# Fitting a nanobody to a bacterial STAS domain

A tryptophan on a helix is the only aromatic residue at this site, on a bacterial STAS domain-containing protein. Its neighbors include a cysteine, charged side chains and a β-strand. Every structure and binding change described here comes from a computational model, and none has been measured.

The target: MLRITITTRPEGVTVALEGRLAGPWVDELARCWKALTVTQDARAVCVELDAVTFIDAAGKALLGTMHEQGVALAASGCMTRAILEEIREH

The starting nanobody: EVQLVESGGGLVQPGGSLRLSCAASGFDIRYSMMAWFRQAPGKEREGVSGIISILGDTYYADSVKGRFTISSDNAKNTVYLQMNSLRPEDTAVYYCARGAIFSDGWDDEGLFDYWGKGTLVTVSS

Numbering runs sequentially along each chain, with no antibody scheme, and all substitutions are in the binder.

At the start, Tyr31 in the binder's CDR1 loop lies against the target's Ile6, Thr8 and Leu36. In CDR2, Ile54, Leu55 and Asp57 meet the target helix bearing Arg31 and Cys32. CDR3 follows the target's first strand, where binder Ile101 forms a backbone hydrogen bond with Ile4. This design is the first running best.

## Tyr31 to Lys and Leu111 to Ile

Are Tyr31 to Lys and Leu111 to Ile positive, negative or neutral for affinity? Strongly negative, the model predicts.

The variant cannot be placed reliably. Lysine brings charge to the largely nonpolar patch that Tyr31 covers, a plausible cause, though the swap in CDR3 beside the target's Met1 may contribute.

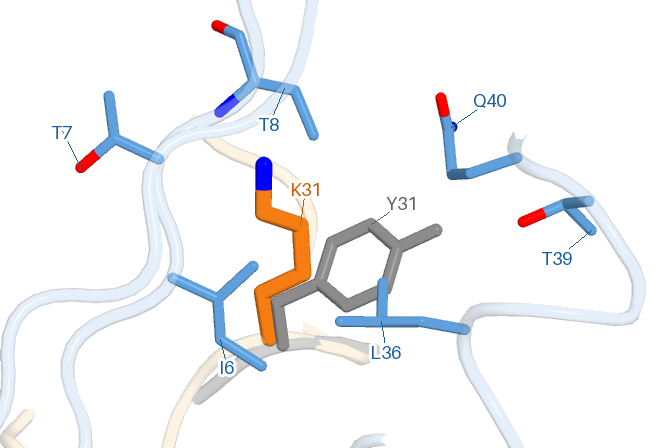
Tyr31 to Lys, overlaid on the earlier pose near target Ile6, Thr8 and Leu36, with the old side chain gray, the new one orange and target residues blue. Only one of the repeated predictions is pictured each time, with dashes for its possible hydrogen bonds; the description keeps to bonds found in a majority of the models.

## Ala100 to Glu and Asp104 to Asn

Do Ala100 to Glu and Asp104 to Asn increase binding, decrease it or leave it unchanged? Predicted binding decreases sharply.

In CDR3, Ala100 touches the target's Arg3, and Asp104 its Met1. Glutamate beside arginine sounds attractive, but no dependable pose emerges, leaving the cause unclear.

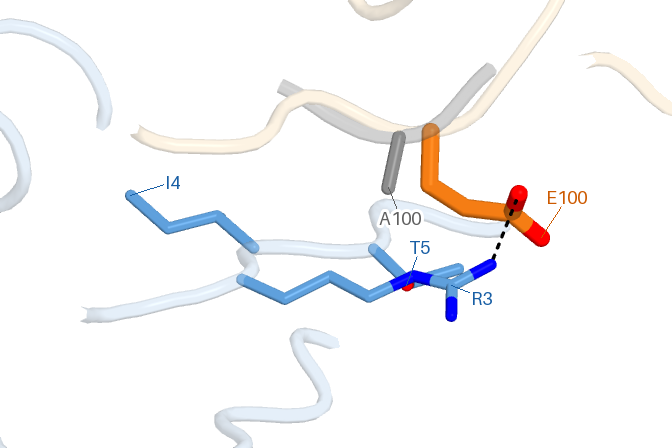
Ala100 to Glu, with target Arg3, Ile4 and Thr5.

## Leu55 to Gly and Phe102 to Arg

Do Leu55 to Gly and Phe102 to Arg make the binder less effective? Yes, much less in the model.

No clear complex forms. Glycine removes the side chain covering the target's Arg31 and Cys32, while arginine puts positive charge where Phe102 meets the target's Arg3. Either could hurt.

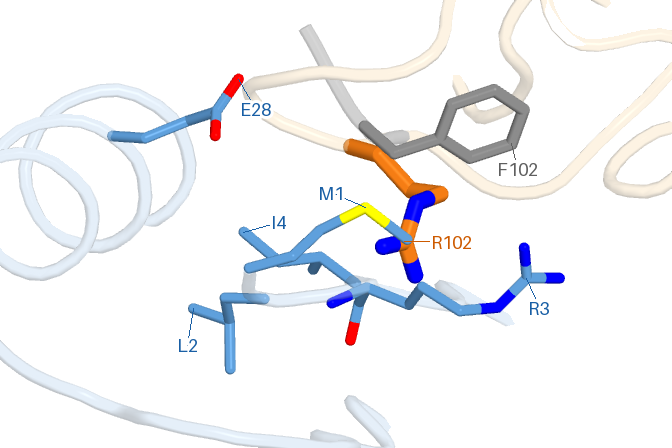
Phe102 to Arg, overlaid on the earlier pose near target Met1 and Arg3.

## Arg30 to Ser and Leu111 to Glu

If the binder carried Arg30 to Ser and Leu111 to Glu, would it bind more strongly? Yes, it is predicted to.

Position 111 trades contact with the target's Met1 for a salt bridge to Arg3, and binder Ile101 settles against Ile4. In CDR1, Arg30 only grazes the target's Thr39, and serine makes no lasting contact. The charge pair is the likelier explanation, and both substitutions enter the running best.

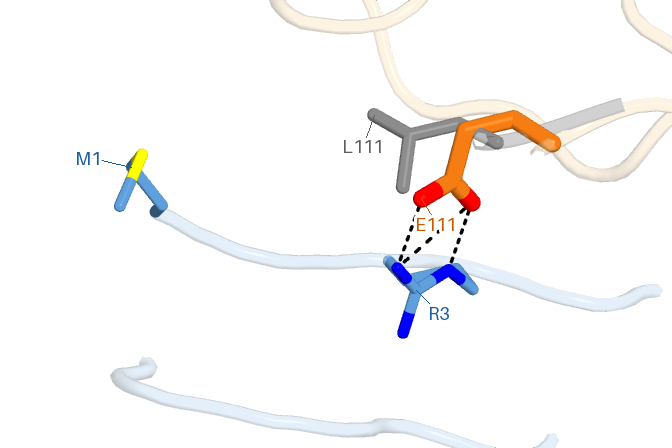
Leu111 to Glu, with target Met1 and Arg3.

## Ile101 to Leu and Asp104 to Leu

Would you keep or drop Ile101 to Leu with Asp104 to Leu? Drop it; predicted binding suffers badly.

Leu101 keeps the backbone bond and reaches the target's Ile6, while position 104 holds Trp25 but leaves Met1. The target's Glu28 loses its hydrogen bond to binder Ser103 and ends up near binder Asp57, a like charge. Those costs may outweigh the added packing.

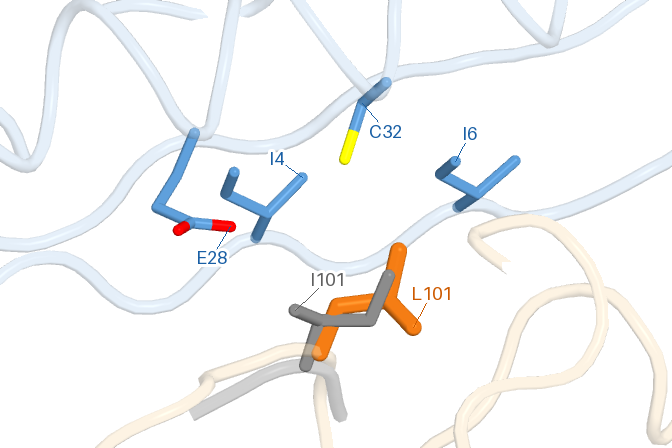
Ile101 to Leu, with target Ile4, Ile6, Glu28 and Cys32.

## Ile101 to Leu and Asp104 to His

Is Ile101 to Leu with Asp104 to His an upgrade over the running best? No, it is a steep predicted downgrade.

Histidine keeps the target's Met1 but leaves Trp25. Binder Phe102 shifts from Arg3 toward Ile4 and Glu28, Leu55 slips off Cys32, and the Ser103 bond breaks again. Leu101 is the common suspect, though it is not tested alone.

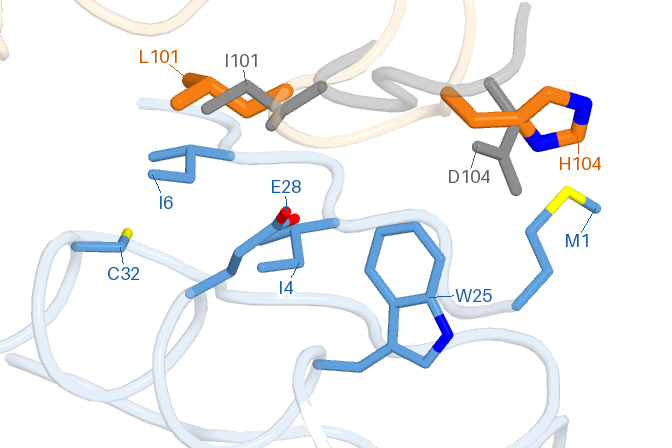
Ile101 to Leu and Asp104 to His, with target Met1, Ile4, Ile6 and Trp25.

## Ala100 to Pro and Phe102 to Leu

How do Ala100 to Pro and Phe102 to Leu rate for affinity? Positive, by prediction.

Both stay against the target's Arg3, although position 100 gives up Thr5 and position 102 gives up Leu2. Binder Ile101 gains contact with Glu28. Proline restricts the backbone and may steady CDR3, or the smaller leucine may fit better. Both are carried forward.

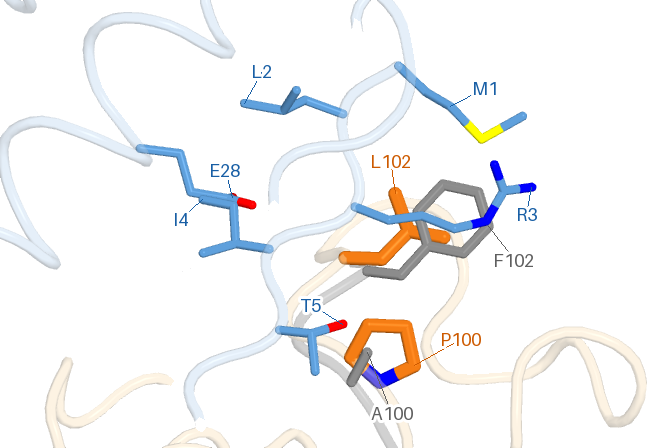
Phe102 to Leu and Ala100 to Pro, with target Met1, Leu2, Arg3 and Thr5.

## Pro100 to Ser and Leu102 to Asp

Which way does binding move with Pro100 to Ser and Leu102 to Asp? Far down, the model suggests.

Serine adds a hydrogen bond to the target's Thr5, but aspartate loses Arg3 instead of pairing with it, and binder Ile54 leaves Cys32. The new bond apparently cannot repay the lost packing or loop stiffness.

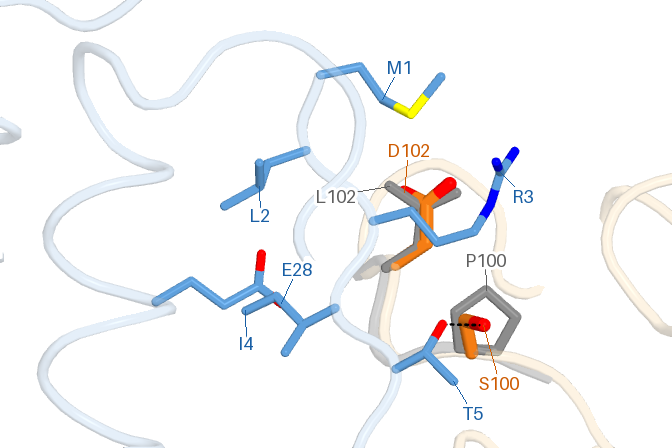
Leu102 to Asp and Pro100 to Ser, with target Met1, Arg3 and Thr5.

## Leu55 to Trp and Asp104 to Asn

Do Leu55 to Trp and Asp104 to Asn weaken the binder? Yes, predicted binding is far weaker.

The model finds no settled arrangement. Tryptophan may be too bulky against the target's Arg31 and Cys32, but Asn104, replacing a contact with Trp25, also appears in an earlier unplaceable variant.

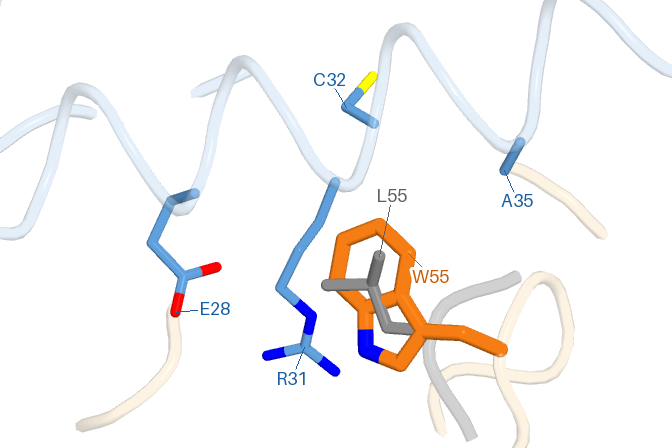
Leu55 to Trp, with target Arg31, Cys32 and Ala35.

## Pro100 to Val and Asp104 to Glu

With Pro100 to Val and Asp104 to Glu, would binding get stronger? No, it is expected to weaken greatly.

Valine still meets the target's Arg3, but the longer glutamate leaves Trp25 and merely brushes Met1. Binder Ile54 and Ile101 lose Cys32 and Glu28 respectively, suggesting that the disturbance spreads across the interface.

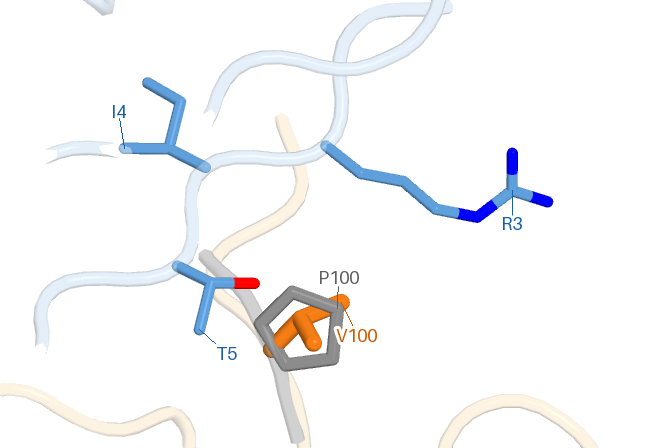
Pro100 to Val, with target Arg3, Ile4 and Thr5.

## Ile54 to Glu and Leu102 to Phe

Is Ile54 to Glu with Leu102 to Phe worth keeping? No; computed binding falls steeply.

The pose becomes uncertain. Earlier designs accommodate Phe102, so suspicion falls on glutamate, which puts a charge where isoleucine covers the target's nonpolar Cys32 and Ala35.

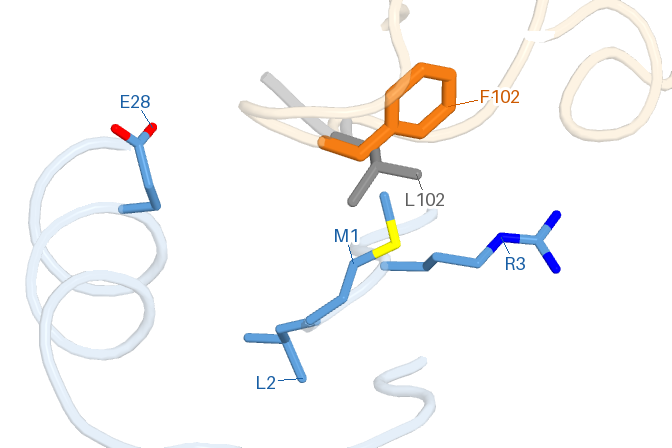
Leu102 to Phe, with target Met1, Leu2 and Arg3.

## Ile54 to Lys and Asp57 to Gln

Do Ile54 to Lys and Asp57 to Gln improve on the running best? No, they are a large predicted step down.

Again the binder has no reliable position. Lysine brings the opposite charge to the same nonpolar spot, and neutral glutamine cannot replace Asp57's salt bridge to the target's Arg31.

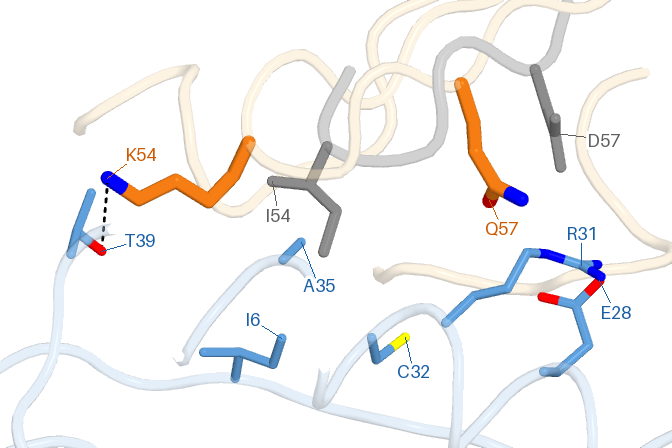
Ile54 to Lys and Asp57 to Gln, with target Arg31, Cys32 and Ala35.

## Pro100 to Tyr and Ile101 to Met

Are Pro100 to Tyr and Ile101 to Met good, bad or neutral for affinity? Very bad, in the prediction.

Tyrosine keeps the target's Arg3, but Met101 moves toward Ile6 and loses the backbone bond to Ile4. Binder Leu55 also loses its backbone bond to Arg31. Isoleucine's branching favors an extended backbone, which may help it pair with the target strand.

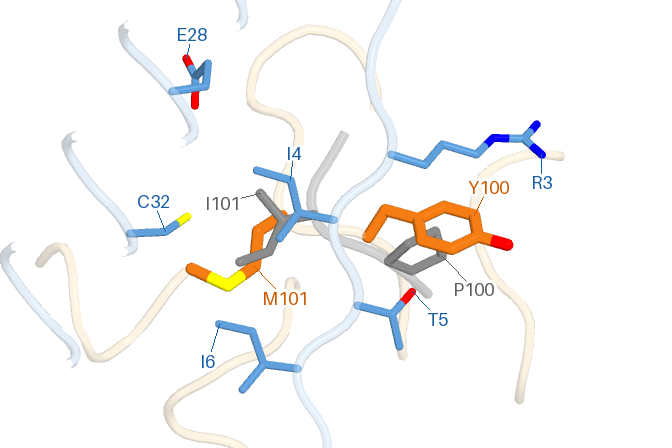
Ile101 to Met and Pro100 to Tyr, with target Arg3, Ile4, Ile6 and Cys32.

## Tyr31 to Phe and Asp57 to Gly

Does binding rise, fall or hold with Tyr31 to Phe and Asp57 to Gly? It falls a long way in the model.

Phenylalanine keeps the target's Ile6 and Leu36 but loses Thr8 and the hydrogen bond that tyrosine makes to Thr39 in the running best. Glycine abandons the Arg31 salt bridge. Either polar loss could matter.

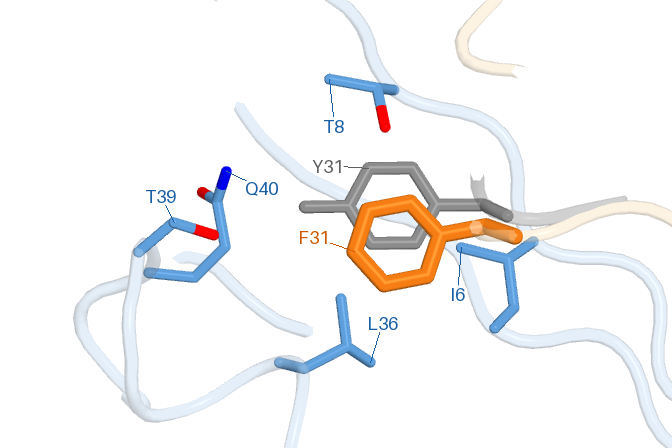
Tyr31 to Phe, with target Ile6, Thr8, Leu36 and Thr39.

## Pro100 to Gly and Asp104 to Glu

Do Pro100 to Gly and Asp104 to Glu leave the binder less effective? Yes, predicted binding is weaker.

Glycine only skims the target strand, and binder Ile54 and Ile101 again lose Cys32 and Glu28. Here Glu104 stays on Trp25 and binder Glu111 gains a backbone hydrogen bond with Arg3, perhaps making this milder than the valine pairing.

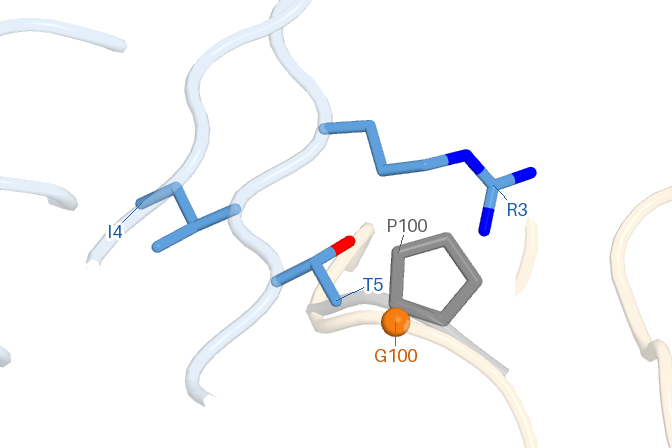
Pro100 to Gly, with target Arg3, Ile4 and Thr5.

## Ile54 to Leu and Asp104 to Thr

Would Ile54 to Leu and Asp104 to Thr strengthen binding? Yes, the model expects so.

Leucine still covers the target's Cys32 and Ala35, and threonine stays on Trp25. Binder Leu102 moves from Arg3 to Trp25, and Ser103 adds a backbone hydrogen bond to Glu28, possibly helped by removing a nearby negative charge. Tyr31 loses its bond to Thr39, which therefore seems dispensable. Both substitutions join the running best.

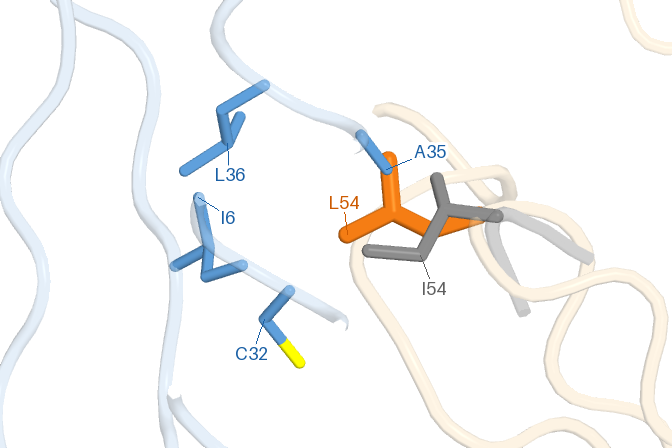
Ile54 to Leu, with target Cys32, Ala35 and Leu36.

## Tyr31 to Thr and Leu55 to Val

Should Tyr31 to Thr and Leu55 to Val stay or go? Go; modelled binding suffers.

Threonine reaches the target's Ile6 but not Leu36. Valine keeps its side-chain contacts but loses the backbone bond to Arg31, and binder Leu102 leaves Trp25. Both replacements may simply be too short.

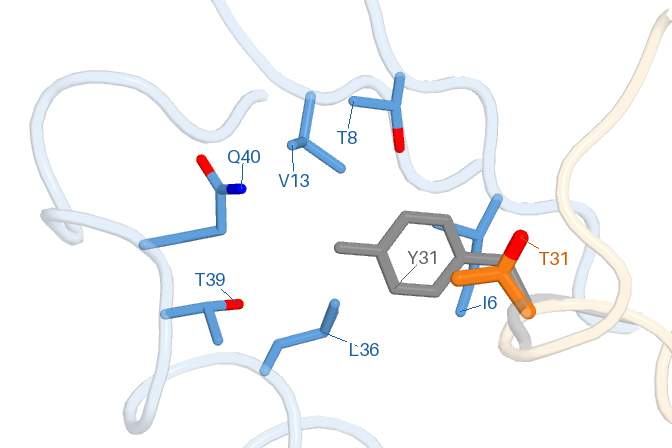
Tyr31 to Thr, with target Ile6, Thr8 and Leu36.

## Leu102 to Tyr and Glu111 to Asp

Are Leu102 to Tyr and Glu111 to Asp an upgrade? No, they are a large predicted downgrade.

Aspartate preserves the salt bridge to the target's Arg3. Tyrosine, however, trades Met1 and Trp25 for Arg3, and binder Ser103 loses its backbone bond to Glu28. The ring seems the likelier problem, though the shorter acid could also tug the loop.

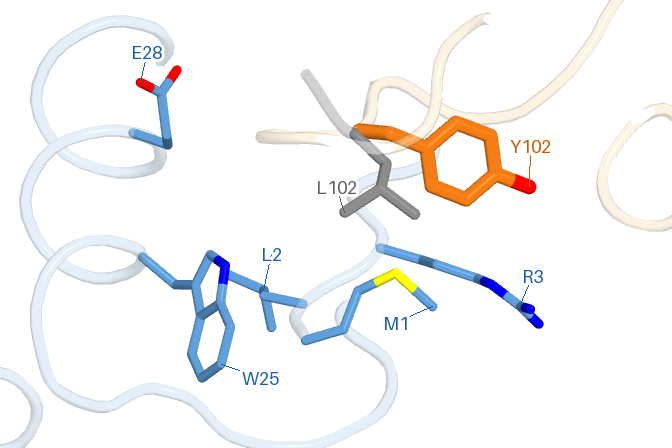
Leu102 to Tyr, with target Met1, Arg3, Trp25 and Glu28.

## What this target wants

The best design overall carries Arg30 to Ser, Ile54 to Leu, Ala100 to Pro, Phe102 to Leu, Asp104 to Thr and Leu111 to Glu. It has a confidently modelled interface and is predicted to bind far better than the start.

Its sequence: EVQLVESGGGLVQPGGSLRLSCAASGFDISYSMMAWFRQAPGKEREGVSGIISLLGDTYYADSVKGRFTISSDNAKNTVYLQMNSLRPEDTAVYYCARGPILSTGWDDEGEFDYWGKGTLVTVSS

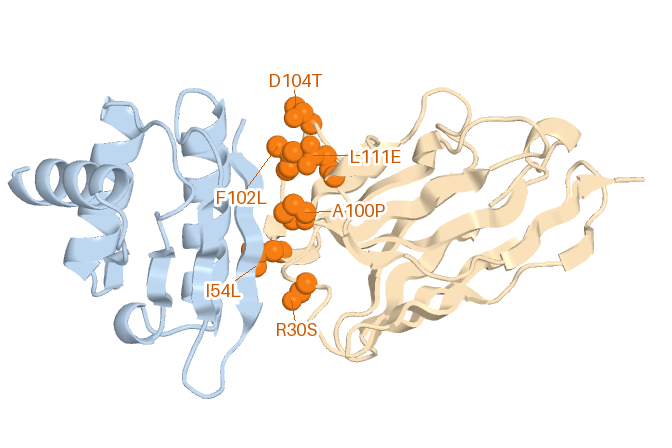
The final complex, with the target pale blue, the binder pale orange and side chains that differ from the start as orange spheres.

Because substitutions come in pairs, individual preferences remain inferences. The predictions favor acids at binder positions 57 and 111, facing the target's Arg31 and Arg3. They favor tyrosine at 31 over the target's Ile6 and Leu36, and medium-sized nonpolar side chains at 54 and 55 against Cys32 and its neighbors.

In CDR3, they favor proline at 100, isoleucine at 101 bonded to the target's Ile4 backbone, and serine at 103 bonded to Glu28. Leucine at 102 and a small, neutral threonine at 104 suit the target's Trp25.

The predictions argue against charges at binder positions 31, 54 and 102, resizing Leu55, removing Asp57, and replacing Pro100 or Ile101, even where the replacement offers a new contact.